# Design review: a nanobody against a DUF3887 domain-containing protein

Target, a DUF3887 domain-containing protein from Alphaproteobacteria (possibly one domain of it): MKKTLKSLLAVMVLSGCAAVRYDNAADDVLRKMNAAYANRDVDAFMQNISPDFTGNVKDLKLAVENDFVGFVSVDFNTYVAETVFDKETRIVRAKVLFLRSAKSARFGTDNQSGETTLEFDVDENGGLKLRDMPYPALYGLITP

Starting nanobody (VHH): EVQLVESGGGLVQAGGSLRLSCVASGIDISSDAVAWYRQPPGNERDWVATILGGPTAYADSVKGRFTVSRDNAKNTLYLQMNSLEPEDTATYYCWDKGASIWGQGTLVTVSS

Modelled complex:
């Protein structure tokens, strides 16, 4: 049974899955950001960042660029475990599991893993843009 | 053929413990996100716990009481459930992200 988040009566799998639409949308955005790292494409990465990003957007862009210069690769495996949507603010908070491997030609590989909570803005088309990351940031390892 | 088979459900008194198993065949779960969900009677299926490689995450309602783990040699996902409450009564399902496949479920009934 397919239920949309637009149904005020639908808590069900509704059945379900009040959070399901945003779980997939958040996972899609993470896939795009992770692919941008794999392709070393800072412009593709920044397309996923909210104009209302709470940190310094220029510093984030520089940190991502620094990662591409400083590491041979930074590889991500991510999973969105659940999302919570605040209808009034239109903010989605996503609980994300991650594995991150940052390979340096000089200093070897740094492997980190854990859980983080990312915040996304919902745009007028239902797409998600990254609004906030807690310290330590999942993306942008080499800060300016 | 890709298949997930849950077992270990049953009737237990509140405060008790159960361990659920999910045996995977036709797919290697060691490198994928695998999860437990539960469906209480007459209600929607709720997320319980996930393991991705090493890291784990839990729904708030089970944190501290449930532990998800994996045995790669047996291609099996586990859910250790301690301090069970009547509200934990549900059919528990295993899910694999890579294959987008569910198991058939195992019923857990917690009596007061």
């Amino acid at each position: 049974m397919k239920k949309t988040l637009k149904s005020l009566l639908a808590v069900m799998v509704l059945s379900g899955c009040a959070a399901v639409r945003y779980d997939n949308a958040a996972d899609d955005v993470l896939r795009k950001m992770n692919a941008a790292y794999a392709n070393r494409d800072v412009d593709a990465f920044m397309q996923n960042i909210s104009p209302d990003f709470t940190g310094n957007v220029k510093d984030l862009k520089l940190a991502v660029e620094n990662d591409f210069v400083g590491f041979v690769s930074v590889d991500f495996n991510t999973y969105v475990a659940e999302t919570v949507f605040d209808k009034e603010t239109r903010i989605v908070r996503a609980k994300v599991l991650f594995l991150r491997s940052a390979k340096s030609a000089r200093f070897g590989t740094d492997n980190q893993s854990g859980e983080t909570t990312l915040e996304f803005d919902v745009d007028e088309n239902g797409g998600l843009k990254l609004r906030d990351m807690p310290y330590p940031a999942l993306y942008g390892l080499i800060t300016p | 053929e890709v298949q997930l088979v849950e077992s270990g459900g049953g009737l237990v008194q509140a405060g008790g413990s159960l361990r659920l198993s999910c045996v995977a065949s036709g797919i290697d779960i060691s490198s994928d996100a695998v999860a437990w969900y539960r469906q209480p009677p007459g209600n929607e299926r709720d997320w319980v716990a996930t393991i991705l490689g090493g890291p784990t995450a839990y729904a708030d309602s089970v944190k501290g009481r449930f532990t998800v783990s994996r045995d790669n040699a047996k291609n099996t996902l586990y859910l250790q459930m301690n301090s069970l409450e009547p509200e934990d009564t549900a059919t528990y399902y295993c899910w694999d992200k890579g294959a987008s496949i569910w198991g058939q479920g195992t019923l857990v009934t917690v009596s007061s």

The site lies mainly on the target's β-strands, where Tyr79, Leu97 and Leu99 offer aromatic and aliphatic surface among polar neighbours. The binder's CDR2 lies across this patch, while its Ala33, Trp95 and Lys97 gather around target Tyr79. Binder Lys97 also forms a salt bridge with Asp27 on a target helix.

Residues are numbered sequentially along each chain, not by an antibody scheme. All structures and outcomes are computed rather than measured, reflecting how a structure predictor rates each variant's interface. Each variant is made from the parent sequence, meaning the best design up to that point.

## CDR2 and the surroundings of target Tyr79

Gly54Met, in CDR2, ranks about the same as the starting sequence, which remains the parent. The glycine only grazes target Leu99, and methionine finds no lasting partner, so its added hydrophobic surface appears to go unused.

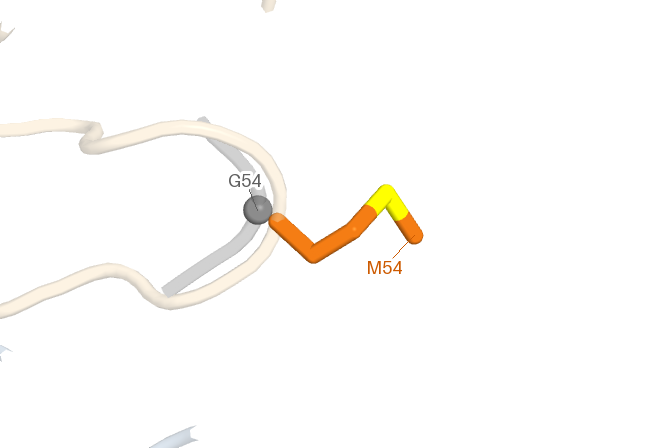
Gly54Met, with the old residue in gray and the new in orange; target residues, blue in the close-ups, are too distant to be drawn here. The close-ups each come from a single predicted structure, whose polar contacts are dashed; some don't hold up in repeat predictions, and the text doesn't count them.

Thr50Ser with Pro55Val, both in CDR2, ranks better and becomes the parent sequence. Thr50 rests against target Tyr79 and Leu97, whereas serine gives up the Leu97 packing, stays against Tyr79 and adds a hydrogen bond to it. Valine keeps proline's contacts with target Ser113 and Gly114 but trades Leu99 for Leu97. It may cover surface that serine vacates, though neither substitution can be credited alone.

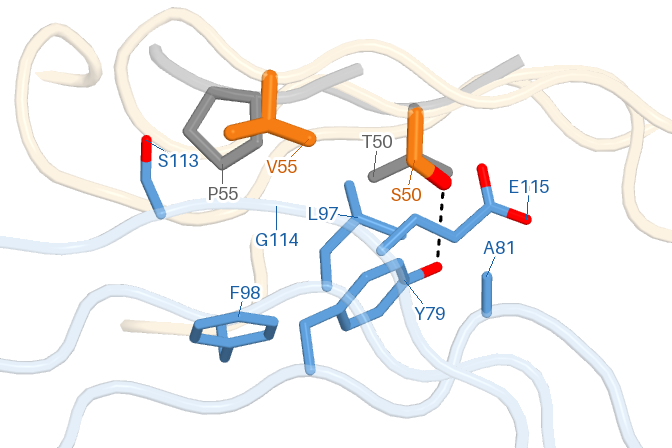
Thr50Ser and Pro55Val beside target Tyr79, Leu97, Ser113 and Gly114.

Ala35Leu in CDR1 with Leu52Phe in CDR2 has a strongly negative predicted effect. In the parent, Ala35 just reaches target Tyr79, while Leu52 spans two strands, touching Asn77, Thr78, Leu97, Phe98 and Leu99. The variant cannot be placed reliably on the target. Crowding by either larger side chain is a plausible cause.

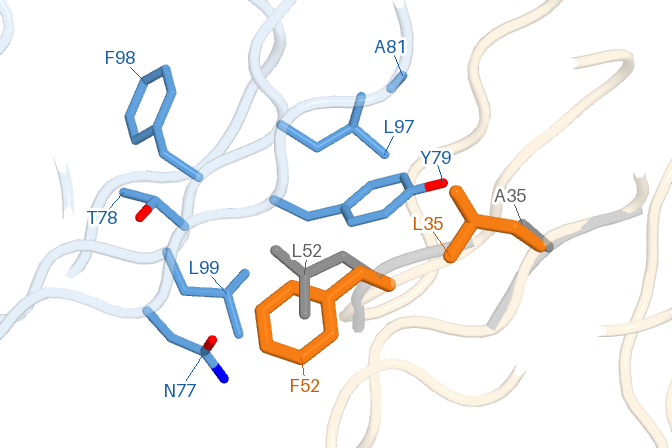
Ala35Leu and Leu52Phe laid onto the parent's pose, with target Asn77, Tyr79 and Leu97 to Leu99.

Ala33Tyr, in CDR1, ranks far worse. The alanine methyl sits against target Tyr79, and with tyrosine no dependable binding mode emerges. Aromatic rings can stack well, but this position probably lacks room for one.

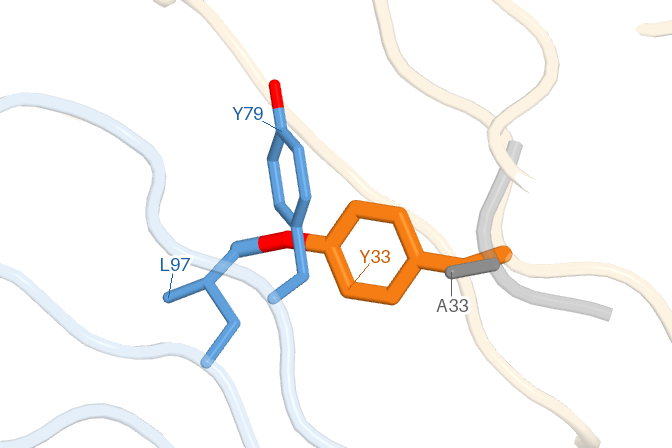
Ala33Tyr with target Tyr79 and Leu97.

For Ser50Asn, the predicted effect is large and negative. Serine both touches and hydrogen-bonds to target Tyr79, whereas the asparagine variant has an uncertain placement. An amide can also form hydrogen bonds, so its greater size and different geometry are the likelier problem.

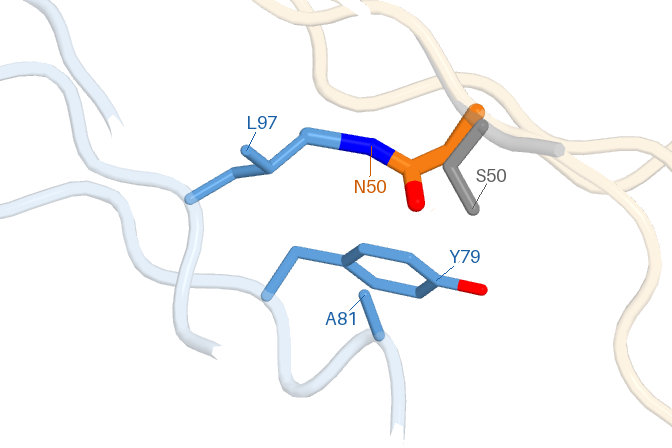
Ser50Asn near target Tyr79, Ala81 and Leu97.

Combining Leu52Asp with Val55Gln gives a variant that ranks far worse. Leu52 covers target Leu97 to Leu99 as well as Asn77 and Thr78, and Val55 meets Leu97, Ser113 and Gly114. No convincing complex is predicted once both are polar. Burying a carboxylate or an amide against leucines would cost hydration with little in return, which may explain the result.

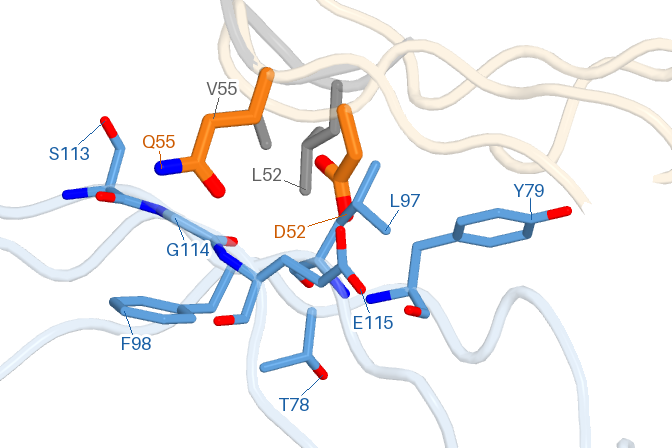
Leu52Asp and Val55Gln overlaid on the parent's pose, with target Thr78, Leu97, Phe98 and Ser113.

## CDR2 along the target strands

Ala57Tyr ranks better and is carried forward. Alanine touches only target Leu97. Tyrosine keeps that contact, extends to Gly114 and Glu115, and hydrogen-bonds to the backbone of Phe98. A ring with a polar tip seems well suited to a leucine lying beside an accessible backbone group.

The binder also shifts. Its framework Tyr37 gains a hydrogen bond to the target Ala81 backbone, and its Trp47 reaches target Leu97. Binder Leu52 exchanges target Leu99 for Tyr79, while Ser50 loses both its packing and its hydrogen bond with Tyr79.

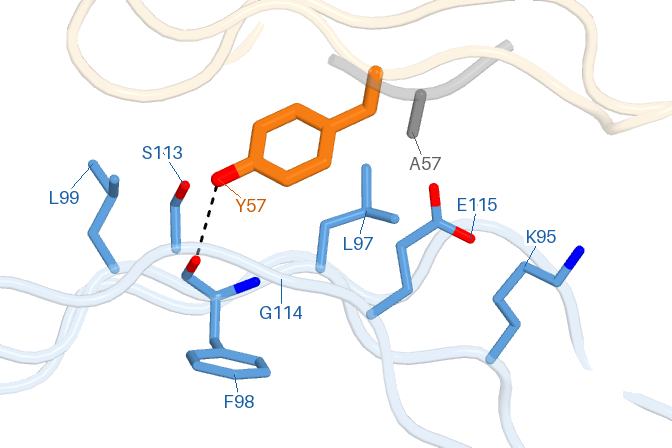
Ala57Tyr with target Leu97, Phe98, Gly114 and Glu115.

Gly53Phe ranks far worse than this new parent. Glycine lies at the fringe of target Asn77 and Leu99, and the phenyl ring settles against the polar Asn77. Elsewhere, binder Ala33 loses target Tyr79, and binder Asp60 comes close to the similarly charged target Glu115. These indirect costs may outweigh the added contact.

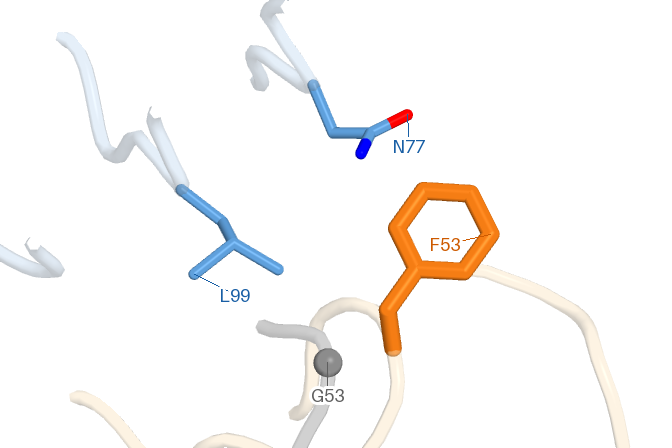
Gly53Phe beside target Asn77 and Leu99.

The predicted effect of Ala35Glu with Gly53Thr is strongly negative. Both original residues make only marginal contact, Ala35 with target Tyr79 and Gly53 with Asn77 and Leu99, and the variant has no reliable placement. A partly buried charge or a loss of glycine's backbone freedom could be responsible, but the contacts do not settle it.

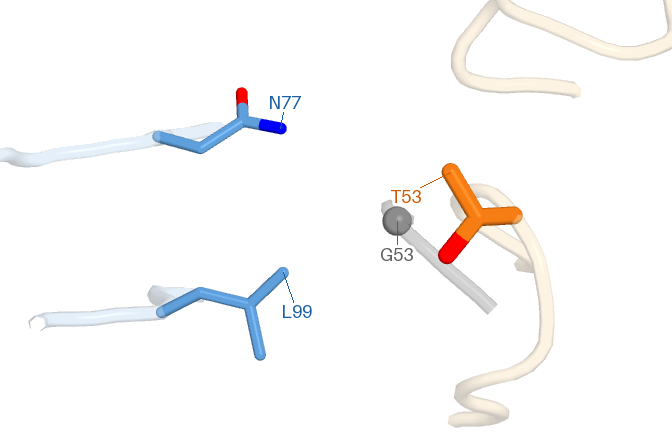
Gly53Thr laid onto the parent's pose, with target Asn77 and Leu99.

Ser50Thr, which restores the starting residue, ranks far better and joins the parent sequence. In the shifted pose, serine hardly reaches target Tyr79 and Leu97, while threonine sits against both. Its extra methyl group probably fills a small gap between them. A substitution accepted earlier as half of a pair can be worth retesting once its surroundings change.

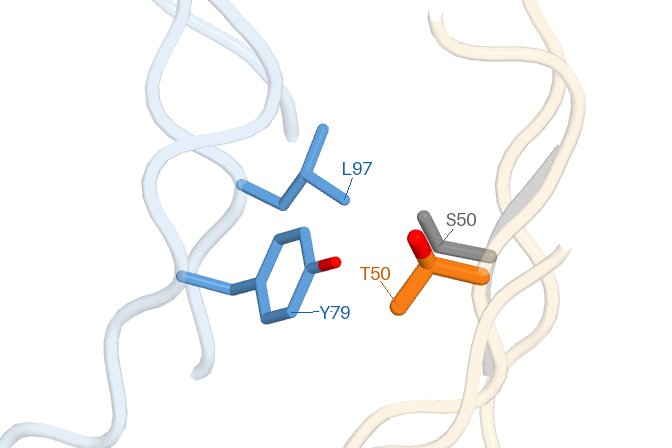
Ser50Thr with target Tyr79 and Leu97.

Returning to alanine with Tyr57Ala has a large negative predicted effect. The position keeps only target Leu97, losing Gly114, Glu115 and the bond to the Phe98 backbone. As the pose shifts, binder Leu52 trades target Thr78 for Leu99 and Val55 gains Leu97 and Gly114, but the framework links from Tyr37 to target Ala81 and from Trp47 to target Leu97 disappear. This suggests that Tyr57 supports the orientation of the whole binder.

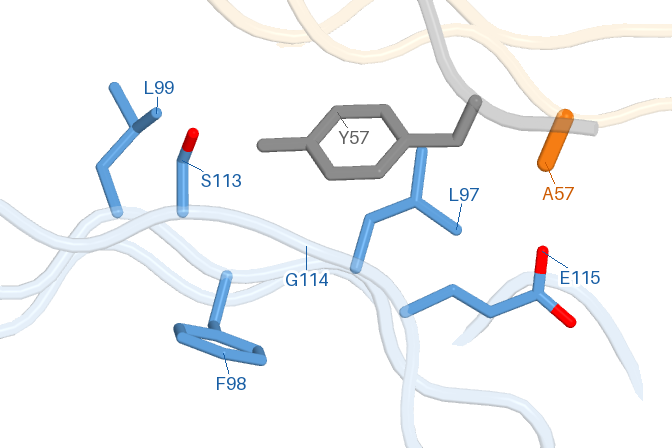
Tyr57Ala near target Leu97, Phe98, Gly114 and Glu115.

## CDR2, CDR3 and the edges of the site

Gly53Leu, paired with Trp95Phe in CDR3, leaves the ranking essentially unchanged and is not kept. Leucine makes fuller contact than glycine with target Asn77 and Leu99, and the neighbouring binder Leu52 swaps Asn77 for Leu99. The smaller ring at 95 largely loses tryptophan's contact with target Tyr79. A gain and a loss may cancel, or both may matter little.

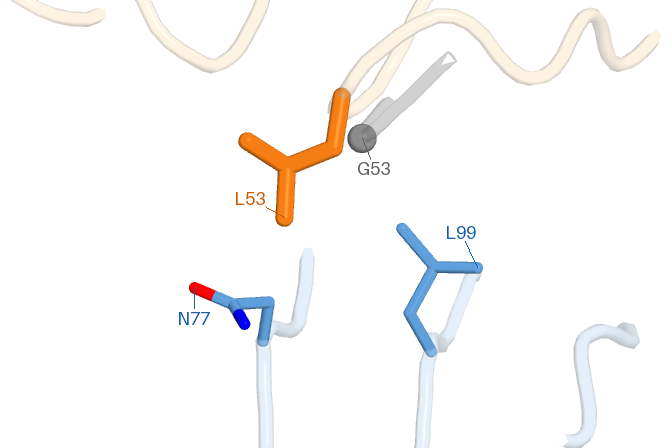
Gly53Leu with target Asn77 and Leu99.

Thr50Lys with Tyr57Ile ranks far worse. Lysine keeps target Tyr79 and loses Leu97, while adding a salt bridge to Asp23 and both packing and a backbone hydrogen bond at Ala81. Isoleucine touches target Ala81, Lys95 and Leu97 but lacks tyrosine's bond to Phe98. The binder moves, gaining some CDR2 packing, while its Tyr37 loses hydrogen bonds to target Tyr79 and Ala81 and its Trp47 leaves Ala81. The new contacts apparently do not repay those they displace.

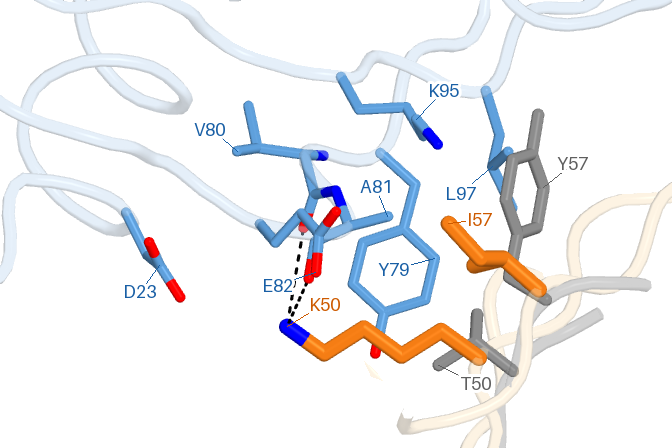
Thr50Lys and Tyr57Ile, with the parent laid onto the new pose near target Asp23, Tyr79, Ala81, Lys95 and Leu97.

With Tyr57Asn, the predicted effect is strongly negative, and the binder's position becomes uncertain. Asparagine can form hydrogen bonds, but it is probably too short to reach the target Phe98 backbone while covering Leu97, Gly114 and Glu115 as tyrosine does.

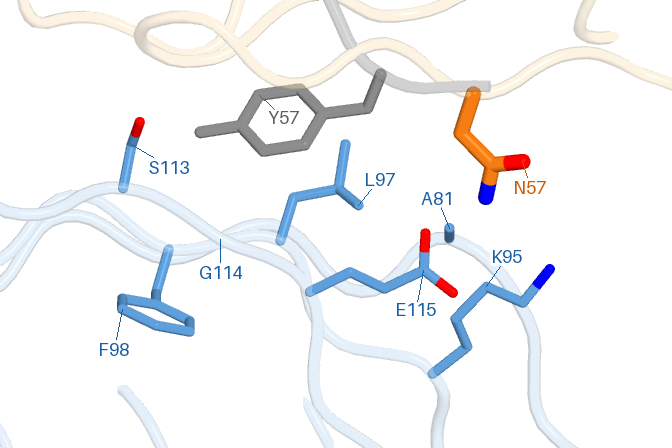
Tyr57Asn beside target Leu97, Phe98, Gly114 and Glu115.

Leu52Thr and Gly53Lys together rank far worse. In the parent, Leu52 lies against target Asn77, Thr78, Tyr79, Leu97 and Phe98, and Gly53 skims Leu99. The variant yields no trustworthy complex. Threonine may be too short to bridge the strands, or lysine may sit poorly beside Leu99.

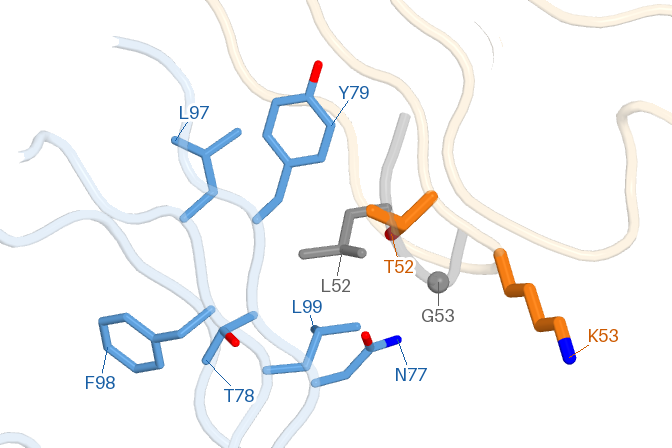
Leu52Thr and Gly53Lys overlaid on the parent's pose, with target Asn77 to Tyr79 and Leu97 to Leu99.

The variant carrying Tyr57Arg and Trp95Phe ranks far worse, with no well-defined binding mode. It replaces the tyrosine over target Leu97 and the tryptophan against target Tyr79. Because Trp95Phe is tolerated alongside Gly53Leu, the flexible, charged arginine is the likelier cause, although it is not tested alone.

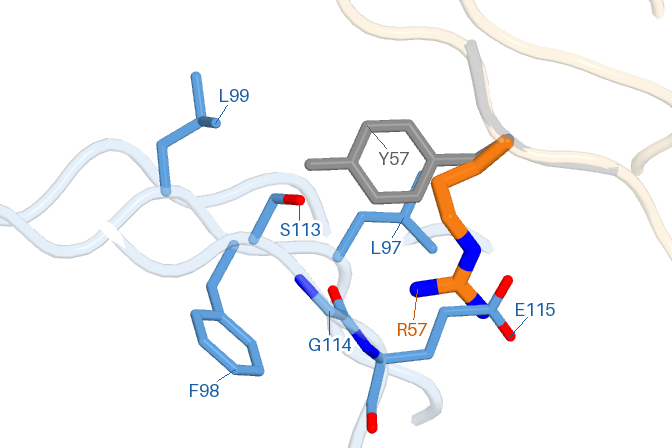
Tyr57Arg laid onto the parent's pose, with target Leu97, Phe98 and Glu115.

Thr50Ser with Lys97Phe, in CDR3, has a strongly negative predicted effect. Binder Lys97 pairs with target Asp27, hydrogen-bonds to the Thr78 backbone and lies along Tyr79, and a phenyl side chain could replace only the packing. The variant's own contacts cannot be read with confidence. Since serine at 50 already ranks far worse than threonine in this background, the lysine's share of the loss is unknown.

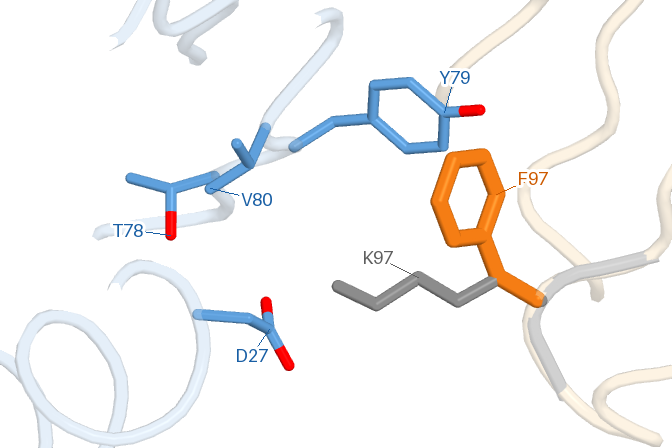
Lys97Phe overlaid on the parent's pose, with target Asp27, Thr78, Tyr79 and Val80.

## The interface as a whole

The best design overall ranks far better than the start and has a confidently predicted interface. It carries Pro55Val and Ala57Tyr, with position 50 back at threonine.

Final sequence: EVQLVESGGGLVQAGGSLRLSCVASGIDISSDAVAWYRQPPGNERDWVATILGGVTYYADSVKGRFTVSRDNAKNTLYLQMNSLEPEDTATYYCWDKGASIWGQGTLVTVSS

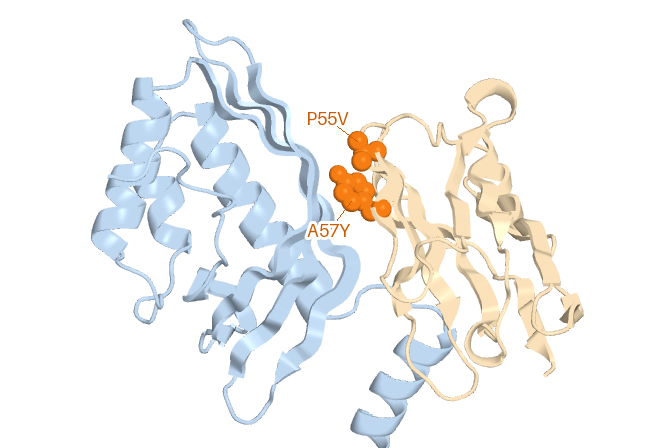
The final complex, with the target in pale blue, the binder in pale orange and the side chains that differ from the start as orange spheres.

The predictions favor a binder that fits closely around target Tyr79 and Leu97 and hydrogen-bonds to the nearby backbone. The clearest preferences are in CDR2: tyrosine at 57, which covers target Leu97 and reaches the Phe98 backbone, and alongside it threonine at 50, which touches both Tyr79 and Leu97. Aliphatic Leu52 and Val55 extend the packing, though their substitutions are only tested in pairs.

Around target Tyr79, the favored design keeps a small Ala33, an aromatic Trp95 and a Lys97 that also reaches target Asp27. Framework Tyr37 and Trp47 belong to the modelled interface too, and their contacts are worth checking whenever CDR2 changes.

The predictions argue against tyrosine at binder position 33, phenylalanine at 53, asparagine at 50 and replacing Tyr57. Paired substitutions also warn, less conclusively, against larger residues at 35 and polar or aromatic ones at 52. Methionine at 54 adds nothing evident, and even a new salt bridge is no sign of progress when the contacts around Tyr57 and the framework are lost with it.